The starting design, a 94-residue minibinder, lay with its first and third helices against a PepSY domain-containing protein from unclassified Nitrososphaerota.

Target sequence: MTKDRGEGELFSKQTDASKVKDIARKFFQYNYSACSIESATLQNNTWSVKALVTLFGQHSDKTLVIDSKTGRIIN

Starting design: SEIQKYFNQIKKLWSQLDKNPKDKKIIKKIINTLKKMKELRDGDSLFFEEPIRDFIIQLKNAASKNDDKEIAKLLLEAKKVAEEVVEEIEKQNQ

Backbone model:
């Protein structure tokens, strides 16, 4: 906990789980009909965000990989 | 973006086809929309590769389940054009 006061160091703690979930949600909402974030797991300085997405009436599991230092989507 | 606009049209047309599964005009509109997507030079196109691959799966499944030969053939034509869209996206982003 601790960085809610961060001003330019939002990535000083390598983008926390809440922020990466928001990044993934916006990414999937751009081209999928529905999105539910299931988990975000940090490993080897990368976030793996698992989501259940809906498209063409079908559900599928997708994983988005996000750089913990920059918040950029690596995929 | 222009590719997002066309992909939204695909989602709408697919929903309409679900309600009218024998309507060949809807499938032909899907084919024409995919052809327009194929010609795009859109910076967002890479973000649509996986969603279009998901659509390809749905087209294959729908064609395999359809008893009407003409409708199945049109669905397979749509699948082929969608595959060409994916190939073009990959080509533009290599």
């Amino acid at each position: 906990m601790t960085k809610d006061r961060g001003e330019g160091e939002l990535f000083s703690k390598q983008t926390d789980a809440s922020k990466v979930k928001d990044i993934a949600r916006k990414f999937f909402q751009y081209n999928y009909s529905a999105c539910s974030i299931e988990s975000a797991t940090l490993q080897n300085n990368t976030w793996s965000v698992k989501a259940l997405v809906t498209l063409f009436g079908q559900h599928s599991d997708k994983t988005l990989v996000i750089d913990s230092k920059t918040g950029r989507i690596i995929n | 973006s222009e590719i997002q606009k066309y992909f939204n049209q695909i989602k709408k047309l697919w929903s309409q086809l679900d309600k009218n599964p024998k309507d060949k005009k809807i499938i032909k509109k899907i084919i024409n929309t995919l052809k327009k997507m194929k010609e795009l030079r859109d910076g967002d196109s890479l973000f649509f590769e996986e969603p279009i691959r998901d659509f390809i799966i749905q087209l294959k499944n729908a064609a395999s389940k359809n008893d009407d030969k003409e409708i199945a053939k049109l669905l397979l034509e749509a699948k082929k054009v969608a595959e060409e869209v994916v190939e073009e996206i990959e080509k533009q982003n290599q």

All structures and changes in binding described here were predicted by computation, not measured. Binder Phe7, Ile10, Lys11, Trp14, Phe55 and Gln58 gathered around the target's loop residue Phe56. Binder Gln4, Asp44, Phe47, Phe48 and Pro51 met a mostly helical stretch comprising target Phe27, Tyr30, Asn31 and Tyr32, while binder Glu50 and Asp54 paired with target Lys62. Each mutant was made from, and compared with, the best design so far (the incumbent). Mutations always refer to the binder.

D54N+F55L ranked lower than the starting design and had no reliable pose. In helix 3, Asp54 had formed a salt bridge with target Lys62 and a hydrogen bond with Tyr32, and Phe55 had rested against target Phe56. Losing either the charge or the aromatic ring could have been responsible.

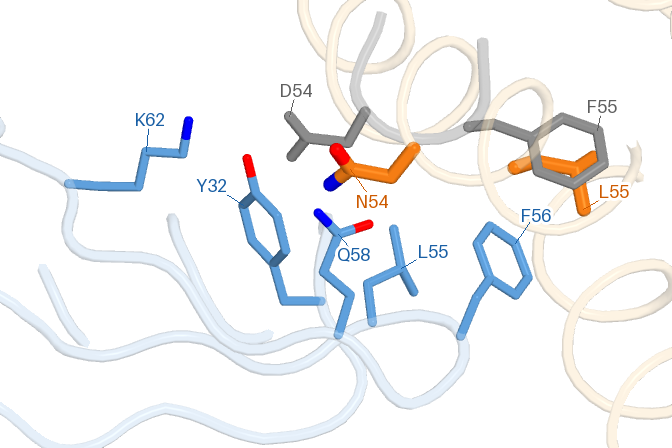
D54N+F55L near target Tyr32, Phe56 and Lys62, with old side chains gray, new ones orange and target residues blue. Throughout, dashed lines are the polar contacts of just the one model drawn; a bond that most other predictions lack is treated as absent in the text.

K11I+P51R+D54H+F55W underperformed in silico and could not be placed with confidence. It altered both of those positions again, along with Lys11, which had lain against target Leu55 and Phe56, and Pro51, which had met target Asn31 and Tyr32. No single mutation could be blamed.

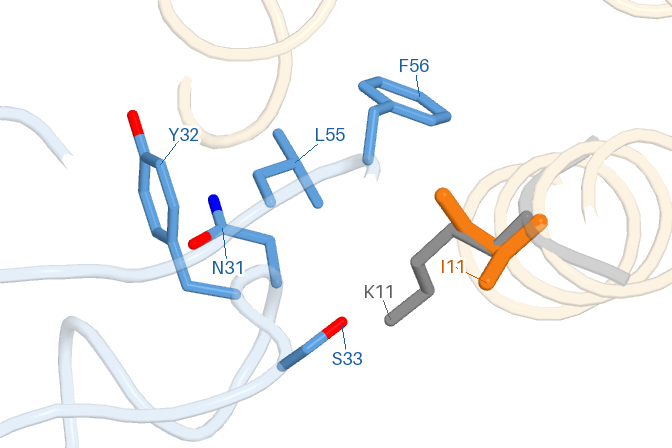
K11I, laid onto the earlier pose, near target Leu55 and Phe56.

With Q4R+K11R, predicted binding was essentially unchanged. In helix 1, Arg4 still touched target Tyr30 but lacked the hydrogen bond Gln4 had made to its backbone. Arg11 preserved the packing on target Leu55 and Phe56 and added a hydrogen bond to Ser33, so gain and loss may have cancelled.

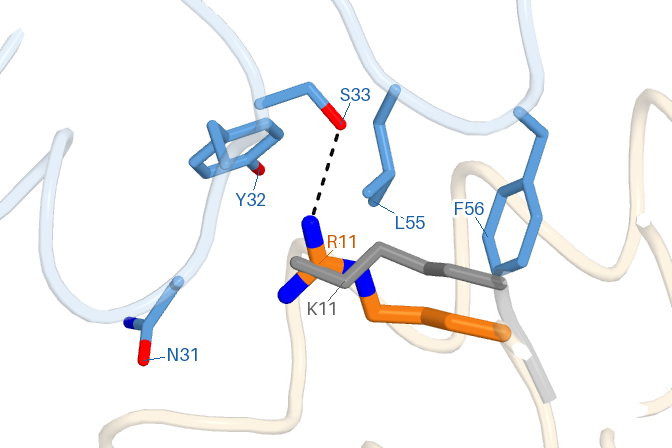
K11R beside target Ser33, Leu55 and Phe56.

The predicted effect of K11F+P51Q was negative, and no dependable pose emerged. A rigid ring replaced the flexible lysine beside target Leu55 and Phe56, and a longer, polar side chain replaced the compact proline beside Asn31 and Tyr32. Either might have fitted poorly.

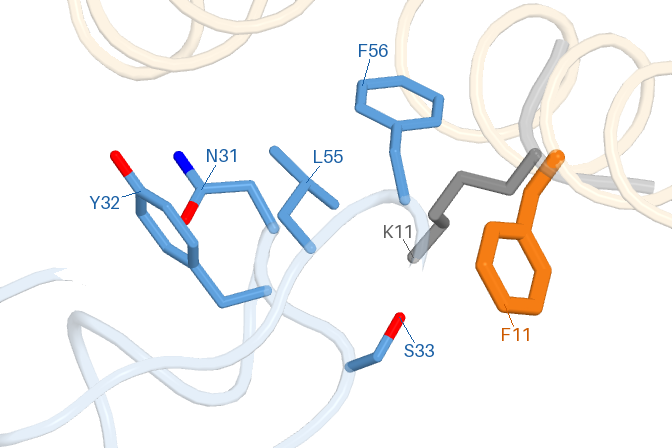
K11F, laid onto the earlier pose, near target Leu55 and Phe56.

E50K reduced predicted binding and left the pose uncertain. Glu50 had packed against target Lys62 and formed a salt bridge with it. Reversing the charge presumably turned that attraction into repulsion.

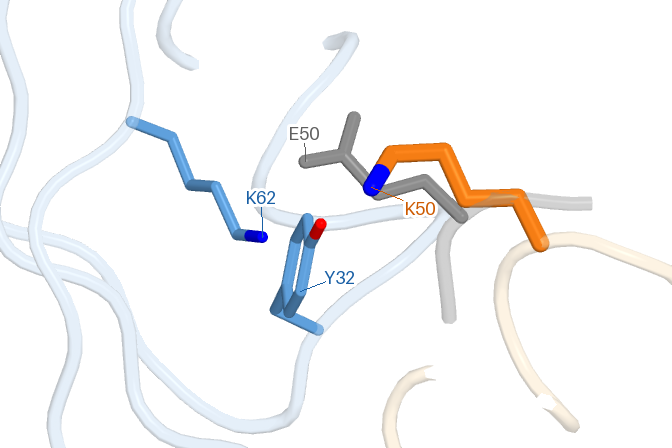
E50K near target Tyr32 and Lys62.

F7H+D44M+E50L+P51K also ranked lower, without a credible pose. It removed the acids that had bonded to target Tyr30 and Lys62, put a more polar ring where Phe7 had met target Leu55 and Phe56, and introduced a positive charge at position 51. These effects could not be separated.

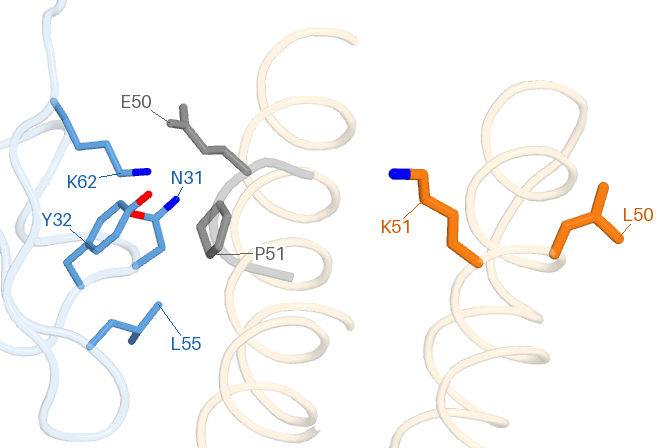
P51K+E50L, laid onto the earlier pose, near target Asn31, Tyr32 and Lys62.

D44E performed about as well as the starting design in silico. The longer acid in helix 3 kept the hydrogen bond to target Tyr30, and binder Lys11 gained one to the backbone of target Asn31. The extra bond brought no evident advantage, and the mutation was not retained.

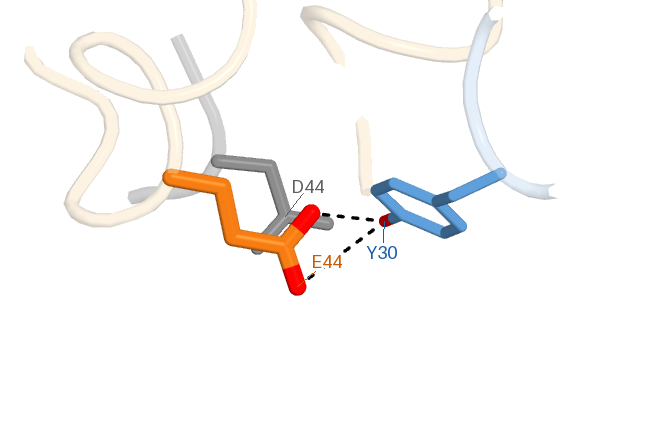
D44E beside target Tyr30.

Q4H+W14F+D18Q+Q58A ranked far higher and became the incumbent. His4 reproduced the contacts of Gln4 with target Tyr30. Phe14 packed on target Phe56 as tryptophan had, and Gln18 grazed that ring, whereas Asp18 had made no stable contact. Ala58 stayed against Phe56 and traded side-chain packing on target Gln58 for a backbone hydrogen bond. Target Gln58 also gained hydrogen bonds with binder Asp54 and Asn61, and binder Lys11 bonded to the backbone of target Asn31. Smaller side chains at 14 and 58 may have let the helices settle closer, although no mutation was tested alone.

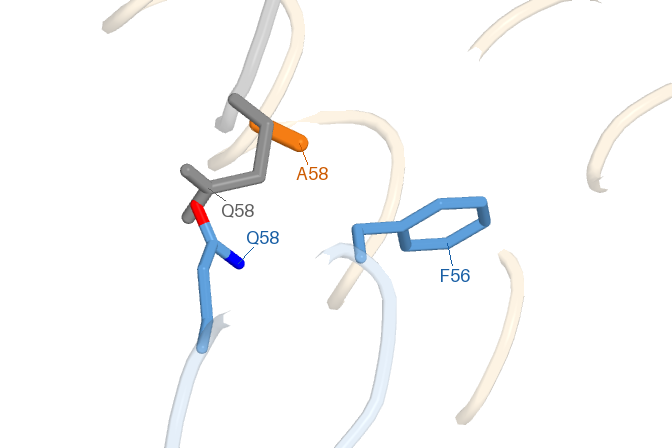
Q58A beside target Phe56 and Gln58.

F48H underperformed the new incumbent in silico. Phe48 in helix 3 had packed on target Tyr30 and Asn31, whereas His48 turned to Phe27 and made a backbone hydrogen bond with Asn31. Binder Asp44 and Leu46 gained contacts, but in helix 1, Phe7 lost target Asn31 and Lys11 lost both Asn31 and Phe56. The more hydrophobic ring apparently helped keep both helices seated.

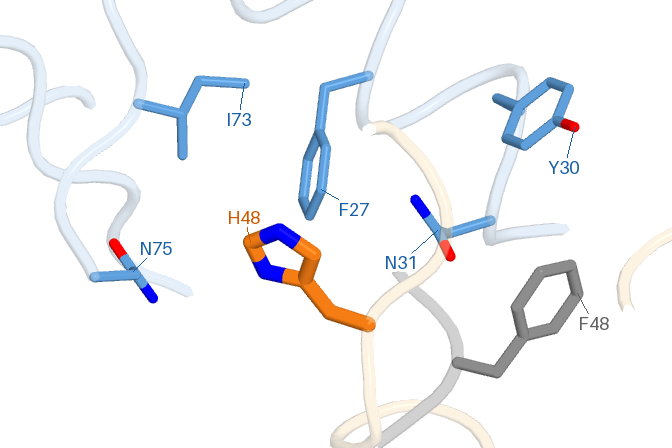
F48H near target Phe27, Tyr30 and Asn31.

For H4I+K11L+F47Y+P51E, the predicted effect was strongly negative, with no trustworthy pose. The aliphatic side chains at 4 and 11 could not supply the hydrogen bonds to the backbone of target Tyr30 and Asn31. The other mutations added a hydroxyl beside target Phe27 and a charge beside Tyr32, and any of the four may have contributed.

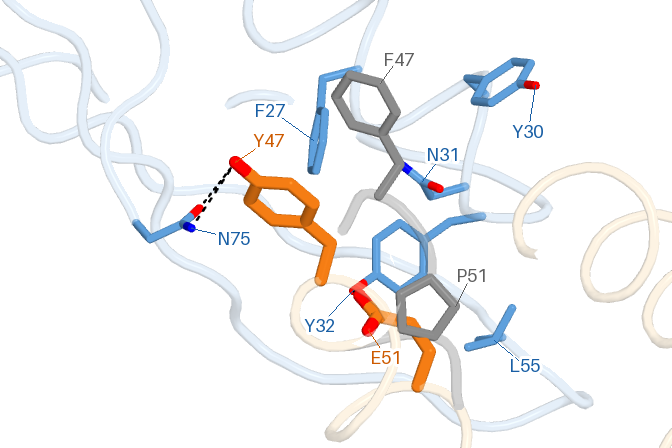
P51E+F47Y near target Phe27, Asn31 and Tyr32.

N8Q+D44E improved predicted binding and was carried forward. Asp44 had only brushed target Tyr30 in the incumbent, but Glu44 both hydrogen-bonded to it and packed against it. Gln8 in helix 1 lightly touched target Tyr30 and Asn31, where Asn8 had made no lasting contact. Longer reach plausibly helped, but since D44E alone had been neutral earlier, the gain may have depended on Gln8 or on the intervening mutations.

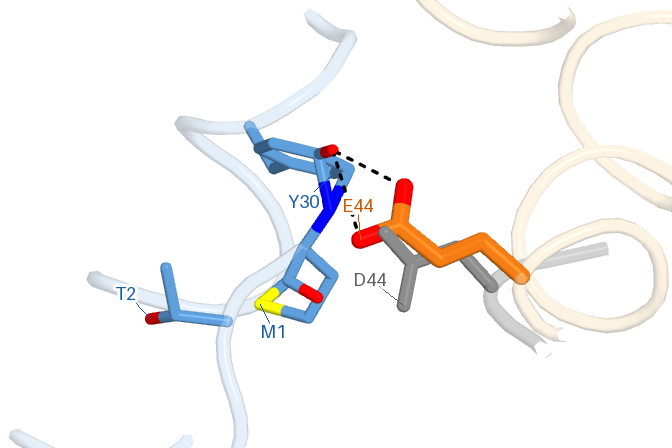
D44E near target Met1, Thr2 and Tyr30.

F47L outperformed that design in silico and replaced it as the incumbent. Phe47 in helix 3 had packed only on target Phe27, while Leu47 reached both Phe27 and Tyr30. The branched hydrophobic side chain probably fitted against the two rings better than a third flat ring did.

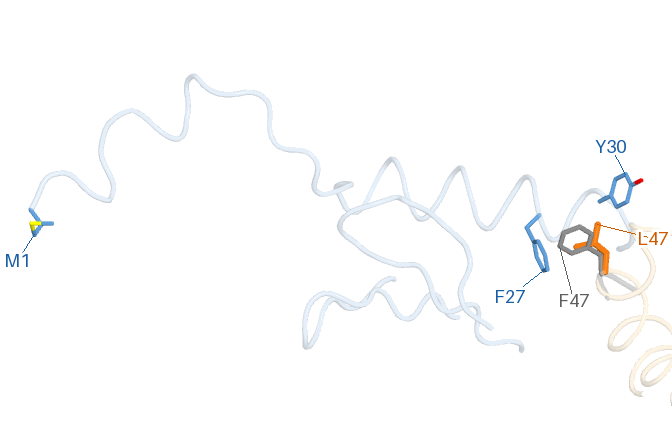
F47L beside target Phe27 and Tyr30.

E50D ranked lower. Asp50 kept the negative charge but made only glancing contact with target Tyr32 and Lys62, and the salt bridge disappeared. Being one methylene shorter than glutamate, it apparently could not reach the lysine well enough.

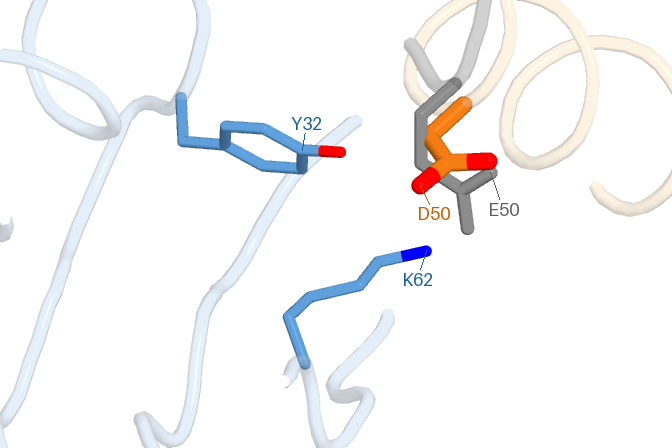
E50D near target Tyr32 and Lys62.

Predicted binding fell sharply with L47R+D54V. Arg47 kept contact with target Tyr30 and made a backbone hydrogen bond with Asn31, but left Phe27. Val54 packed on target Leu55 and Gln58 while giving up the salt bridge to Lys62 and the hydrogen bond to Tyr32. Binder Pro51 and Asn61 also lost contacts, and new hydrogen bonds from Gln8 and Glu50 did not compensate. Both mutations may have mismatched their surroundings, one placing charge by aromatic rings and the other removing it from a lysine.

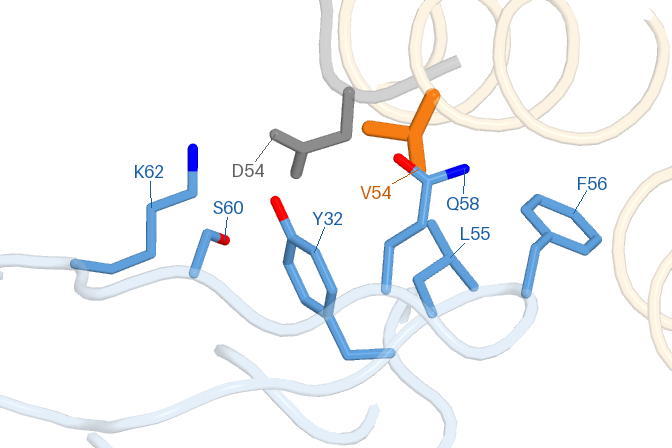
D54V near target Tyr32, Leu55, Gln58 and Lys62.

F48I+A58V ranked far lower and adopted a different pose. Ile48 had no steady contact in place of the packing of Phe48 on target Tyr30 and Asn31. Val58 lay against target Asn31, Tyr32 and Ser33 instead of Phe56. The missing ring, the added bulk at 58, or both may have displaced the binder.

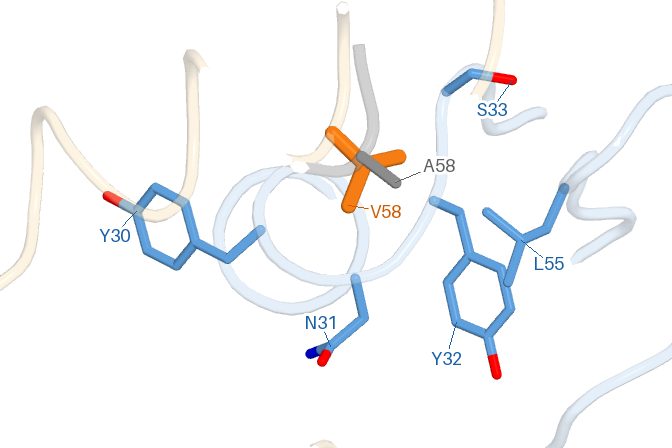
A58V near target Asn31, Tyr32 and Ser33, with the old binder laid onto the new pose.

F7S+Q18T+E50W+P51V had a negative predicted effect. Trp50 spread over target Phe27, Phe28, Lys62, Leu64 and Asn75, and Val51 added contact with target Leu55 and Phe56. However, the salt bridge from position 50 was gone, Ser7 lacked the packing of Phe7 on Leu55 and Phe56, and Thr18 no longer grazed Phe56. Binder Glu44 and Phe48 also came away from target Tyr30. The new hydrophobic contacts evidently did not repay these losses.

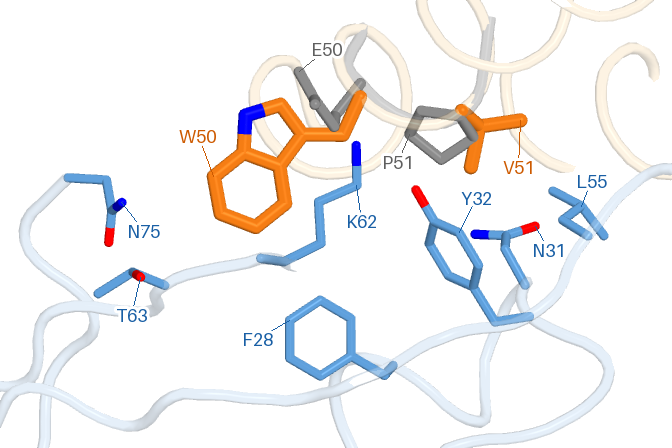
E50W+P51V near target Phe28, Asn31, Tyr32 and Lys62.

P51A+A58G greatly underperformed in silico, and its placement was unreliable. Both mutations trimmed helix 3, where Pro51 had met target Asn31 and Tyr32 and Ala58 had met Phe56. They may have left gaps, and glycine may also have loosened the helix.

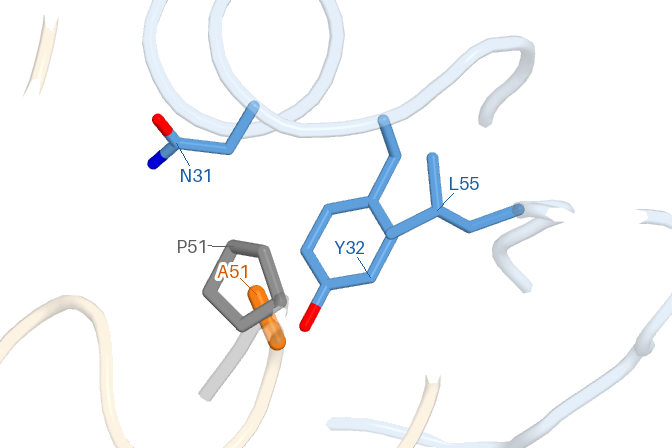
P51A near target Asn31, Tyr32 and Leu55.

E44I greatly reduced predicted binding, leaving no convincing pose. Glu44 had both packed against target Tyr30 and hydrogen-bonded to it. Isoleucine could offer packing but no side-chain hydrogen bond, which suggested that this position needed a polar group.

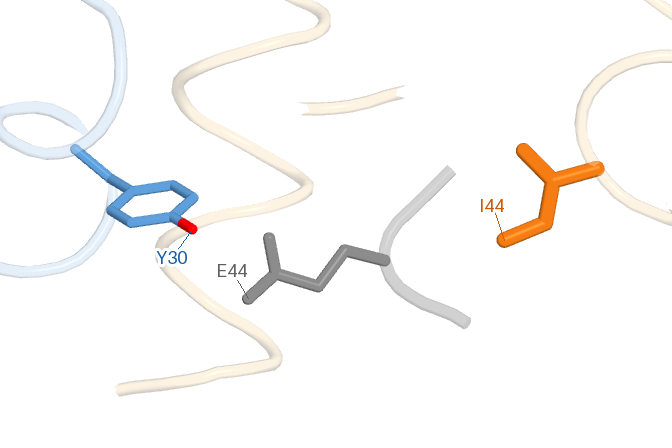
E44I, laid onto the earlier pose, beside target Tyr30.

E50P ranked far lower than the incumbent. Pro50 scarcely touched target Tyr32 and lost both the packing and the salt bridge with Lys62, while binder Asp54 lost its backbone hydrogen bond with target Gln58. A second proline next to Pro51 may also have distorted helix 3.

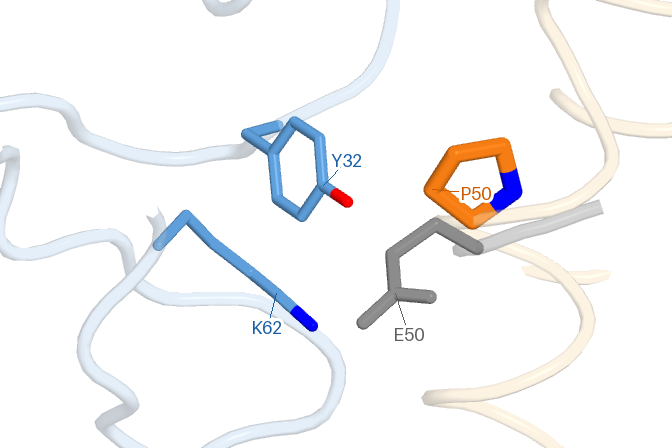
E50P near target Tyr32 and Lys62.

The best design overall carried Q4H+N8Q+W14F+D18Q+D44E+F47L+Q58A. It ranked far higher than the starting design, and its interface was predicted with confidence.

Final design: SEIHKYFQQIKKLFSQLQKNPKDKKIIKKIINTLKKMKELRDGESLLFEEPIRDFIIALKNAASKNDDKEIAKLLLEAKKVAEEVVEEIEKQNQ

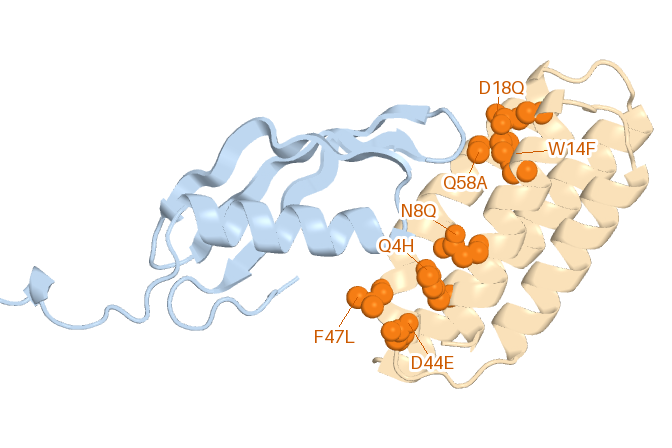
The final complex, with the target pale blue, the binder pale orange and side chains that differ from the start as orange spheres.

The predictions favored a binder that enclosed target Phe56 with Phe7, Ile10, Phe14, Phe55, a small Ala58 and the long side chain of Lys11, where arginine also seemed tolerated. Against target Phe27, Tyr30 and Asn31, they favored hydrophobic Leu47 and Phe48, flanked by the hydrogen-bonding His4 and Glu44. Target Lys62 was best served by two acids, Glu50 for its reach and Asp54, which also bonded to target Tyr32 and, like binder Asn61, to target Gln58.

Single mutations argued against shortening, reversing or removing the acid at 50, and against isoleucine at 44 or histidine at 48. Every mutant that replaced Pro51 or Asp54, or put a hydrophobic residue at 11, also ranked lower, although each carried other mutations. Overall, the predictions favored a close fit around the target's aromatic rings with the polar contacts intact, rather than added bulk at their expense.